Redesigning a minibinder against V-type proton ATPase subunit F

The binder covered a largely hydrophobic surface of eukaryotic V-type proton ATPase subunit F, where several strands lie between helices and are bordered by loops. The starting design, a helical protein of 64 residues, laid its first two helices across this surface.

Target sequence: MAEKRTLIAVIADEDTTTGLLLAGIGQITPETQEKNFFVYQEGKTTKEEITDKFNHFTEERDDIAILLINQHIAENIRARVDSFTNAFPAILEIPSKDHPYDPEKDSVLKRVRKLFGE

Starting binder: SEKDVLLEAIERFFEAIREGDEELIRIFATMLLEFFIYLREGDEEKLREFMAEFEEVIEELESQ

Modelled complex:
């Protein structure tokens, strides 16, 4: 219990982030006051900002087990997301109400196969 | 199998997100987090217990 302090990070649009935070996901880490979420704002958030947050959660942080990212946001940095080959943190491209998940752009099956050494 | 259970858990999580179901989002996100941690540690006993618990959750949801 005490050793399971592994966290979930979020890169998502406002509606998706709000829903996740209400469910208790992506909270602020109390000890560091770090947000475990980044809100994408359409028309304002740049690809560089998304890439920086992706790299922060996946490479700079060592306490993130899962990164949740809207698929439509991941498309902005597709080459970067696809180049991340480490098994952990696990990258899950999630749907939003306005942007349904498209398995042709990301195969969850392929990501799961990699975790099992396939 | 562990792979099949993980795939179903992910599918259920995506469905919960699409529906905006706060409780199901929390349930499946928590279960996914535990699953990934046990996979990382290679803890076969905890993975077996988790898969049994997951099936109970699914049966409970389907009985409604």
């Amino acid at each position: 219990m005490a050793e399971k302090r592994t966290l979930i990070a979020v890169i998502a649009d406002e509606d998706t982030t709000t829903g996740l935070l209400l469910a208790g996901i992506g909270q602020i880490t109390p000890e560091t006051q770090e947000k475990n979420f980044f809100v994408y704002q359409e028309g304002k958030t740049t690809k560089e900002e998304i890439t920086d947050k992706f790299n922060h959660f996946t490479e700079e942080r060592d306490d993130i087990a899962i990164l949740l990212i809207n698929q439509h946001i991941a498309e902005n940095i597709r080459a970067r997301v696809d180049s991340f080959t480490n098994a952990f943190p696990a990258i899950l491209e999630i749907p939003s109400k306005d942007h349904p998940y498209d398995p042709e752009k990301d195969s969850v099956l392929k990501r799961v196969r990699k975790l099992f050494g396939e | 199998s562990e792979k099949d259970v993980l795939l179903e858990a992910i599918e259920r999580f995506f469905e919960a997100i699409r529906e905006g179901d706060e409780e199901l989002i929390r349930i499946f996100a928590t279960m996914l987090l535990e699953f990934f941690i046990y996979l990382r540690e290679g803890d076969e006993e905890k993975l077996r217990e988790f898969m049994a618990e997951f099936e109970e959750v699914i049966e409970e949801l389907e009985s409604q």

All structures and changes in binding described here were computed, not measured. Each round made substitutions in the best binder so far, called the reference, which was initially the starting design.

1. According to the prediction, Ala29Val/Leu32Phe bound the target far worse than the reference. In the binder's second helix, Ala29 had rested against target Ile25, and Leu32 had grazed target Ile66 and Leu92. The variant could not be docked with confidence, so crowding by the larger side chains was only a possible explanation. The starting design remained the reference.

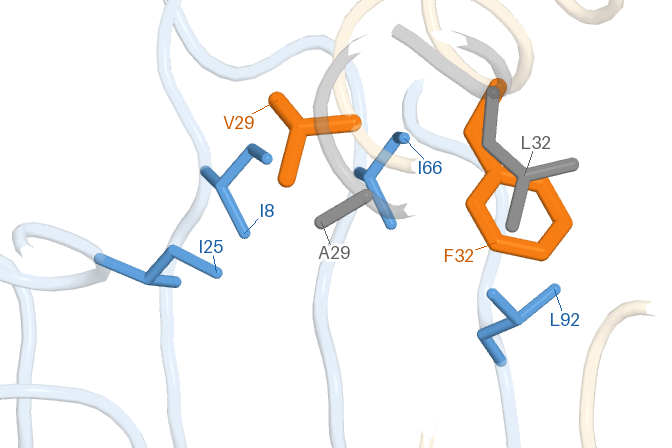
Ala29Val/Leu32Phe near target Ile8, Ile25, Ile66 and Leu92, with old side chains gray, new ones orange and target residues blue. Here and below, any dashes link polar atoms that lie close in one sampled model; the text counts only contacts that most of the models share.

2. All told, Phe14Gln/Arg18Phe/Leu32Phe was predicted to bind more weakly. In the first helix, Phe14 had lain against target Ile94, Pro95, Tyr101 and Val108; glutamine kept only Pro95, hydrogen-bonding to its backbone. Position 18 moved from target Pro95 to Asp15, Ser96 and Lys97, while Phe32 met target Leu92. The whole binder shifted, and its Lys3 lost a salt bridge to target Glu118. The new contacts apparently did not repay these losses, and the variant was dropped.

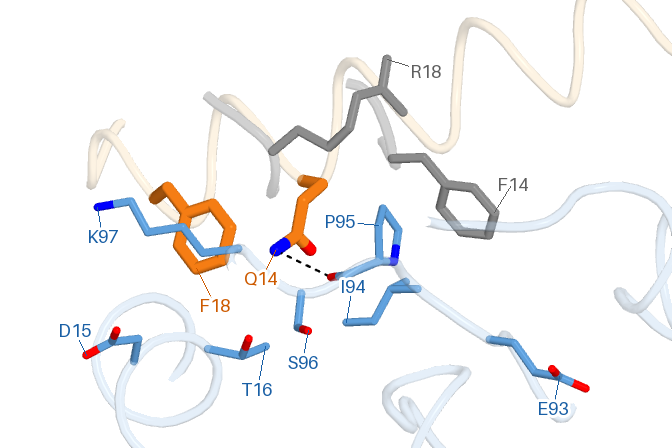
Phe14Gln/Arg18Phe near target Asp15, Ile94, Pro95, Ser96 and Lys97.

3. With Phe14Arg/Arg18Ala in place, the binder was expected to bind more tightly. Arg14 gave up the phenylalanine's contacts with target Ile94 and Val108 but still lay along Pro95 and Tyr101. It also formed hydrogen bonds to the target's Tyr101 and Glu93 backbone, and a salt bridge with Asp106. Ala18 kept the contact with target Pro95. Arginine, a long aliphatic stem with a charged tip, plausibly suited this partly greasy, partly acidic site. The pair entered the reference.

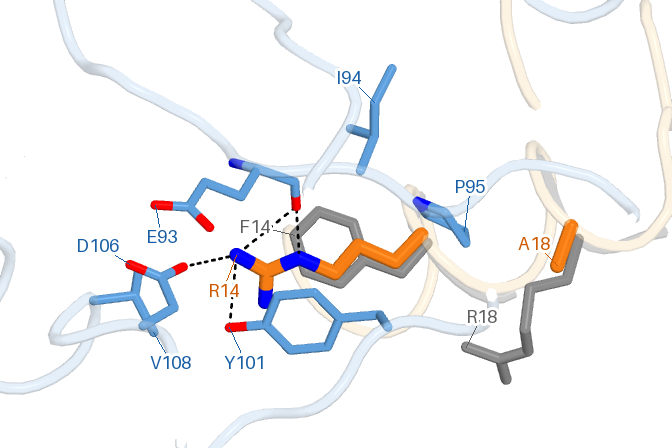
Phe14Arg/Arg18Ala near target Glu93, Pro95, Tyr101 and Asp106.

4. Bearing Phe36Tyr/Arg40Glu, the binder bound more strongly in the model. Tyr36, in the second helix, retained the old ring's contacts with target Ile66, Ala90 and Leu115, though not Phe88. Arg40 had sat close to the like charge of target Arg5; Glu40 formed a salt bridge with it and still touched Phe88. Turning repulsion into attraction was the likeliest source of the gain, although neither substitution was tested alone. Both were carried forward.

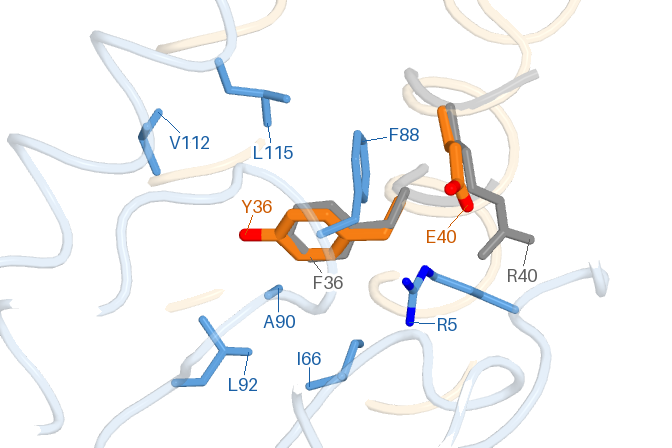
Phe36Tyr/Arg40Glu near target Arg5, Ile66, Phe88, Ala90 and Leu115.

5. Grafting Asp21Asn/Glu53Asp onto the reference left its predicted grip about the same. Position 21, in a binder loop, and position 53, in the third helix, had no lasting contact with the target before or after. The reference was kept.

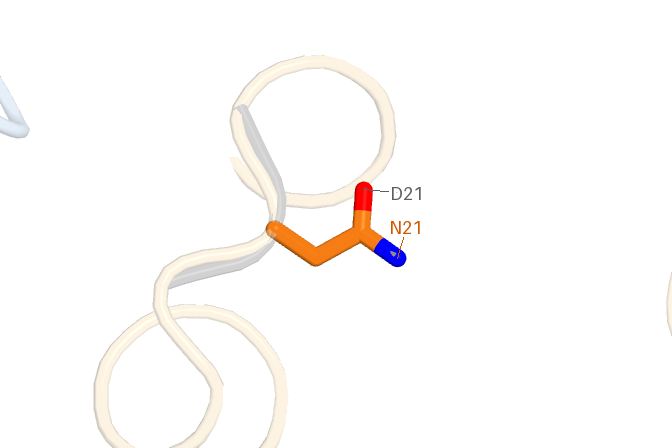
Asp21Asn, with no target residue close enough to be drawn.

6. Lys3Asn/Glu40Tyr appeared highly unfavorable to predicted binding. Lys3, near the start of the first helix, had lain against target Val112 and Phe116 and paired with Glu118. Asn3 left Val112, touched Arg113 and offered Glu118 a neutral hydrogen bond instead. Tyr40 still touched target Arg5 and Phe88 but lacked the negative charge. Losing the salt bridges at both positions probably explained the decline, and the variant was set aside.

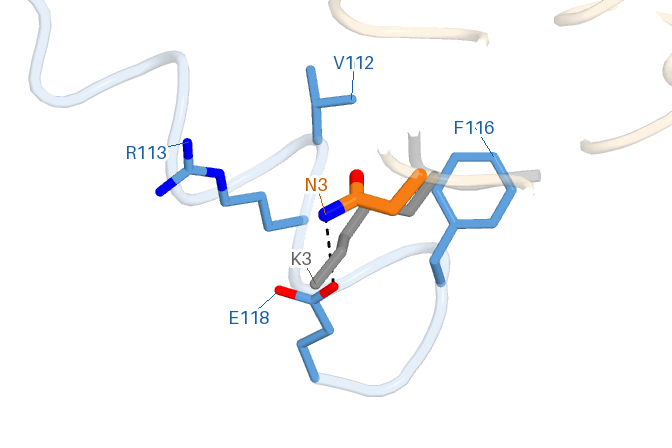
Lys3Asn near target Val112, Arg113, Phe116 and Glu118.

7. The prediction had Arg14Leu/Glu40Trp binding far worse than the reference. Leu14 nestled against target Ile94 and Tyr101 but could reproduce neither the arginine's hydrogen bonds nor its salt bridge to Asp106. Trp40 lay against target Arg5 and Phe88 without the ion pair. Hydrophobic contact seemed a poor exchange for matched polar groups, and neither substitution was kept.

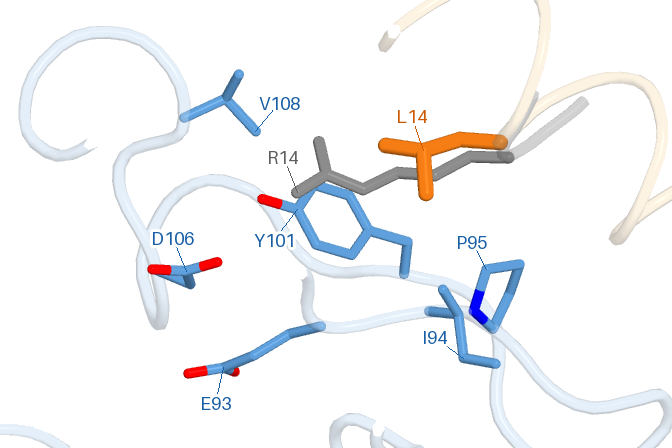
Arg14Leu near target Glu93, Ile94, Tyr101 and Asp106.

8. Overall, Lys3Val/Glu40Phe bound much more weakly in the calculation. Val3 touched target Val112, Arg113 and Phe116 but no longer Glu118, and Phe40 stayed beside target Arg5 and Phe88. As in round 6, the neighbors were largely retained while the charge pairing vanished, which suggested the same cause. The reference stood.

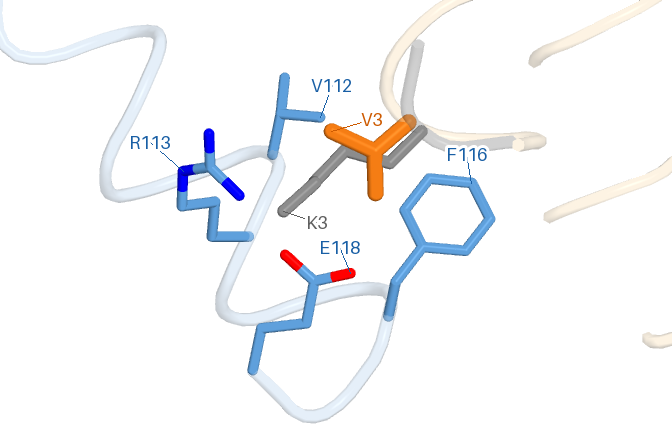
Lys3Val near target Val112, Arg113, Phe116 and Glu118.

9. Once Glu2Ala/Leu32Met was introduced, the binder was predicted to bind far more loosely. Ala2 touched target Phe116, as the glutamate had, and Met32 pressed on target Leu92, which leucine had only brushed. Elsewhere, binder Leu6 lost target Phe116 and binder Leu39 lost target Leu115. These modest changes did not readily explain so large a decline. The variant was discarded.

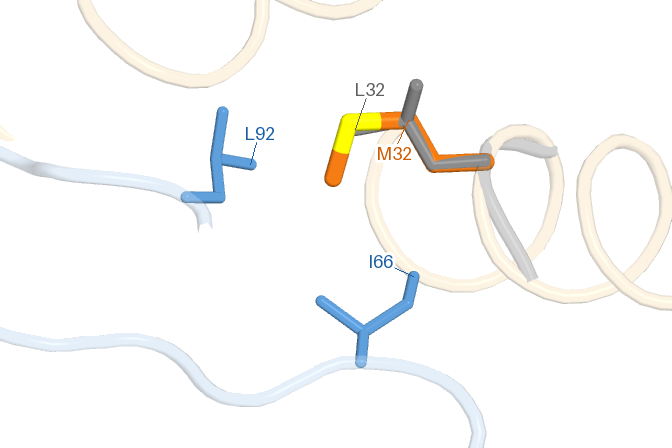
Leu32Met near target Ile66 and Leu92.

10. Carrying Leu32Tyr/Tyr36His, the binder was expected to bind much less strongly. No reliable pose emerged, so the new contacts were unknown. The pair put a bulky ring where leucine had skimmed target Ile66 and Leu92, and a smaller, more polar ring where tyrosine had covered target Ile66, Ala90 and Leu115. Either might have fitted this hydrophobic patch poorly, and neither was retained.

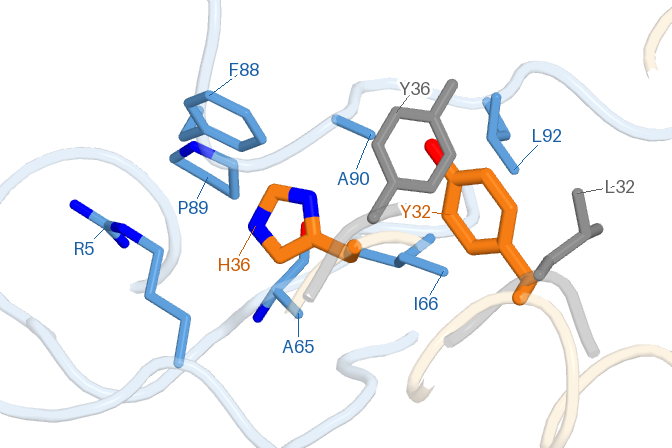
Leu32Tyr/Tyr36His, laid onto the reference's pose, near target Ile66, Phe88, Ala90 and Leu92.

11. Adding Leu6Val/Glu40Met to the reference greatly loosened its modelled grip. Leu6, in the first helix, had spanned target Val112 and Phe116, whereas the shorter valine reached only Phe116. Met40 remained against target Arg5 and Phe88 but formed no salt bridge. Binder Lys3 also slipped off target Val112. Thinner packing and the missing charge may both have contributed, and the reference was unchanged.

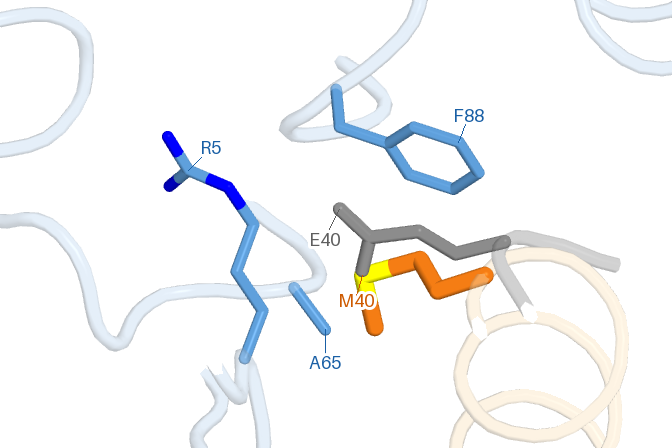
Glu40Met near target Arg5, Ala65 and Phe88.

12. Tyr36Val/Glu40Val seemed, by computation, very detrimental to binding. Val36 touched target Ala65, Ile66 and Phe88 but lost the tyrosine's reach to Ala90 and Leu115. Val40 kept target Phe88 and lost Arg5 entirely. Valine was presumably too short for these sites, and its branching is also unfavorable in a helix. The pair was rejected.

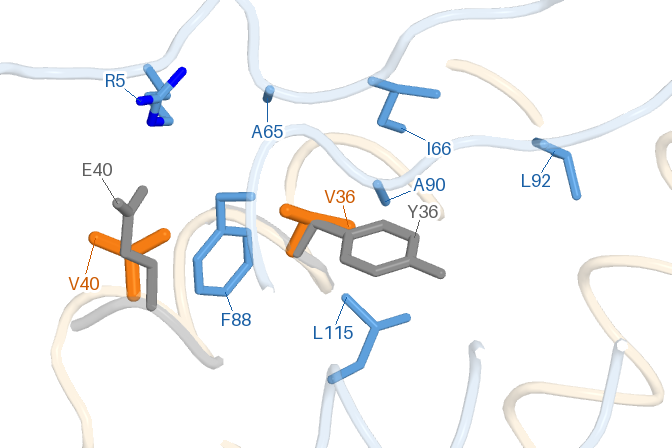
Tyr36Val/Glu40Val near target Arg5, Ile66, Phe88, Ala90 and Leu115.

13. According to the model, Glu2Leu/Ala29Gly/Tyr38Ala bound better than the reference. Leu2 kept the glutamate's contact with target Phe116, offering the ring a more hydrophobic partner. Gly29 only grazed target Ile8 and Ile25, where alanine had rested on Ile25, and position 38 had no persistent target contact in either form. Binder Ala18 regained contact with target Pro95. Better matching at position 2 or extra room at 29 might have helped, but the contacts did not settle the matter. All three entered the reference.

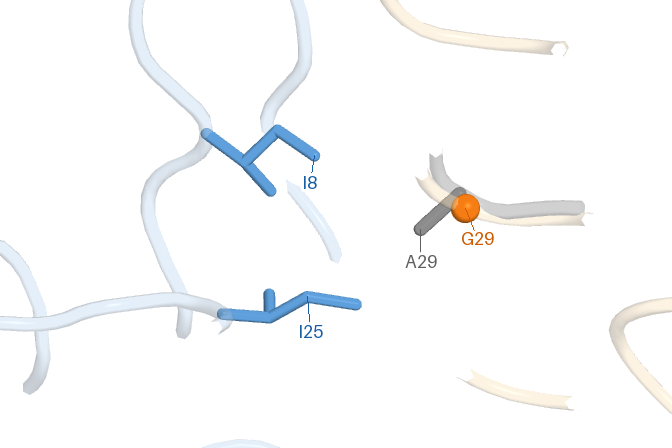
Ala29Gly near target Ile8 and Ile25.

14. On balance, Lys3Leu/Leu33Ile was predicted to bind far more weakly. Leu3 retained target Phe116 but lost Val112 and the salt bridge to Glu118. Ile33, in the second helix, met target Ile8 just as leucine had. Because Glu40 was intact this time, the result pointed more directly to Lys3, although a cost from Ile33 could not be excluded. The variant was dropped.

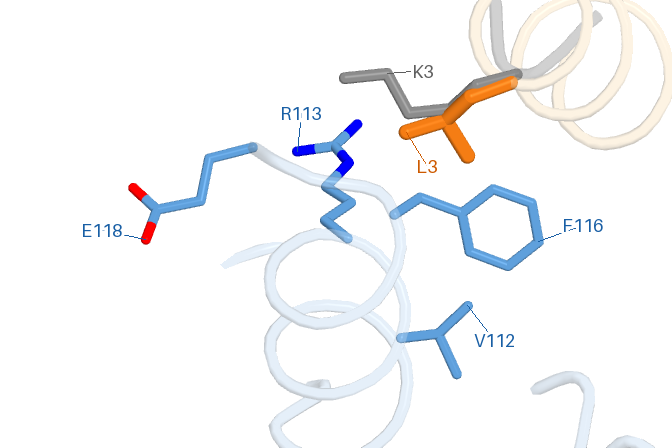
Lys3Leu near target Val112, Phe116 and Glu118.

15. After Phe13Leu/Glu22Trp/Glu40Lys, the binder bound much more loosely in the prediction. Phe13, in the first helix, had lain against target Ile25 and Leu68, but leucine scarcely reached Leu68. Trp22, early in the second helix, only skimmed target Gly19, Leu22 and Ala23, whereas glutamate had sat firmly on the latter two. Lys40 kept target Phe88 but lost Arg5, which would be expected to repel it. Any of these could have been costly, and none was kept.

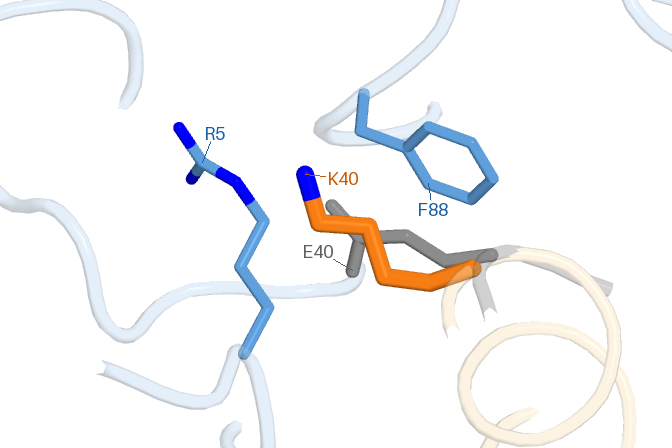
Glu40Lys near target Arg5 and Phe88.

16. With Phe35Leu/Glu40Ala, the binder was computed to bind less strongly. Phe35, in the second helix, had only brushed target Phe116, and leucine made no lasting contact. Ala40 touched target Phe88 but lost Arg5. The decline was milder than in the other rounds that replaced Glu40, so their companion substitutions or larger side chains probably added to the cost of the lost salt bridge. The reference stood.

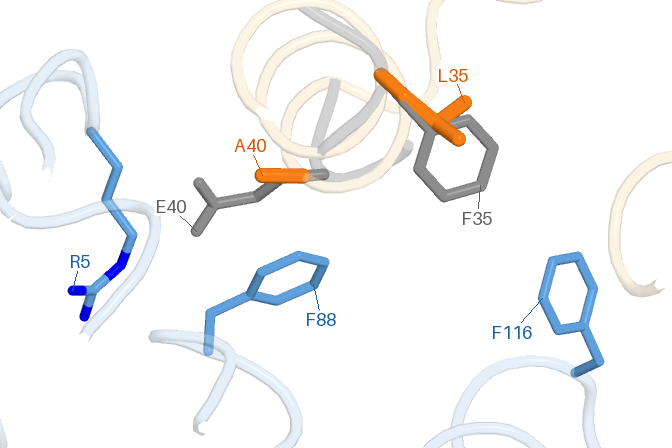
Phe35Leu/Glu40Ala near target Arg5, Phe88 and Phe116.

17. Placing Lys3Glu/Arg14His in the reference sharply weakened its predicted grip, and the variant could not be positioned with confidence. Glu3 put a negative charge where lysine had paired with target Glu118. Histidine, shorter than arginine and mostly neutral, was unlikely to sustain the links to target Glu93, Tyr101 and Asp106. These explanations rested on chemistry alone, and the variant was discarded.

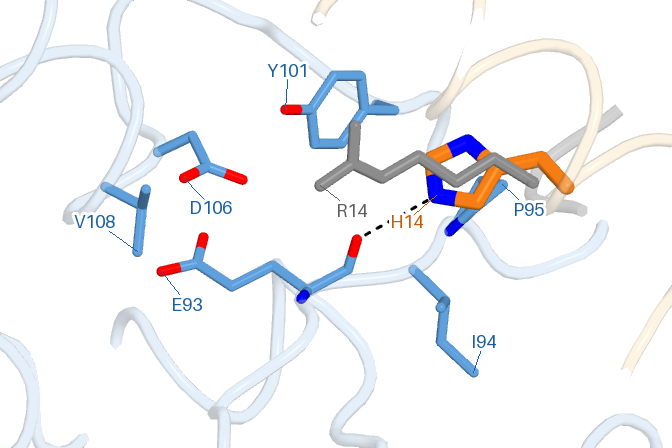
Arg14His near target Glu93, Pro95, Tyr101 and Asp106.

The best design overall was that of round 13, carrying Glu2Leu/Phe14Arg/Arg18Ala/Ala29Gly/Phe36Tyr/Tyr38Ala/Arg40Glu. It had a confidently modelled interface and was predicted to bind far better than the starting design.

Final binder: SLKDVLLEAIERFREAIAEGDEELIRIFGTMLLEFYIALEEGDEEKLREFMAEFEEVIEELESQ

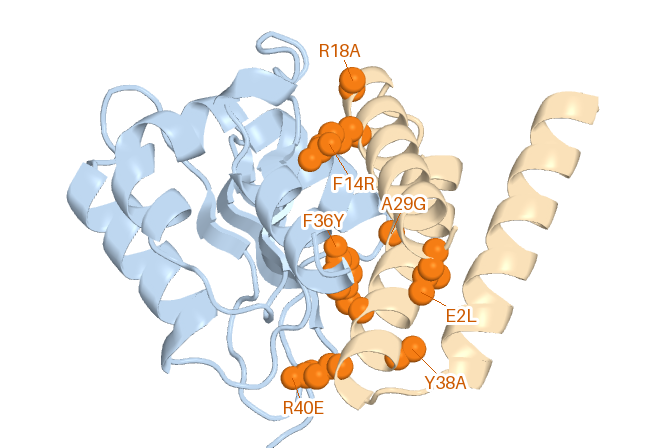
The final complex, with the target pale blue, the binder pale orange and side chains that differ from the start as orange spheres.

The predictions favored a hydrophobic center bordered by complementary charges, although substitutions were always tested in groups and individual roles remained inferences. The preferred charges were Lys3 opposite target Glu118, Glu40 opposite target Arg5, and Arg14 reaching target Asp106, Tyr101 and the Glu93 backbone. Between them, the favored binder had aromatic rings at position 36, over target Ile66, Ala90 and Leu115, and at position 13, against target Ile25 and Leu68. Its leucines at positions 2, 6 and 7 covered the target helix bearing Leu109, Val112 and Phe116, while small residues served at 18 and 29 and leucine at 32. The predictions argued against neutralizing or reversing the three charges, shortening the side chains at 6, 13 or 36, and adding bulk at 29 or 32.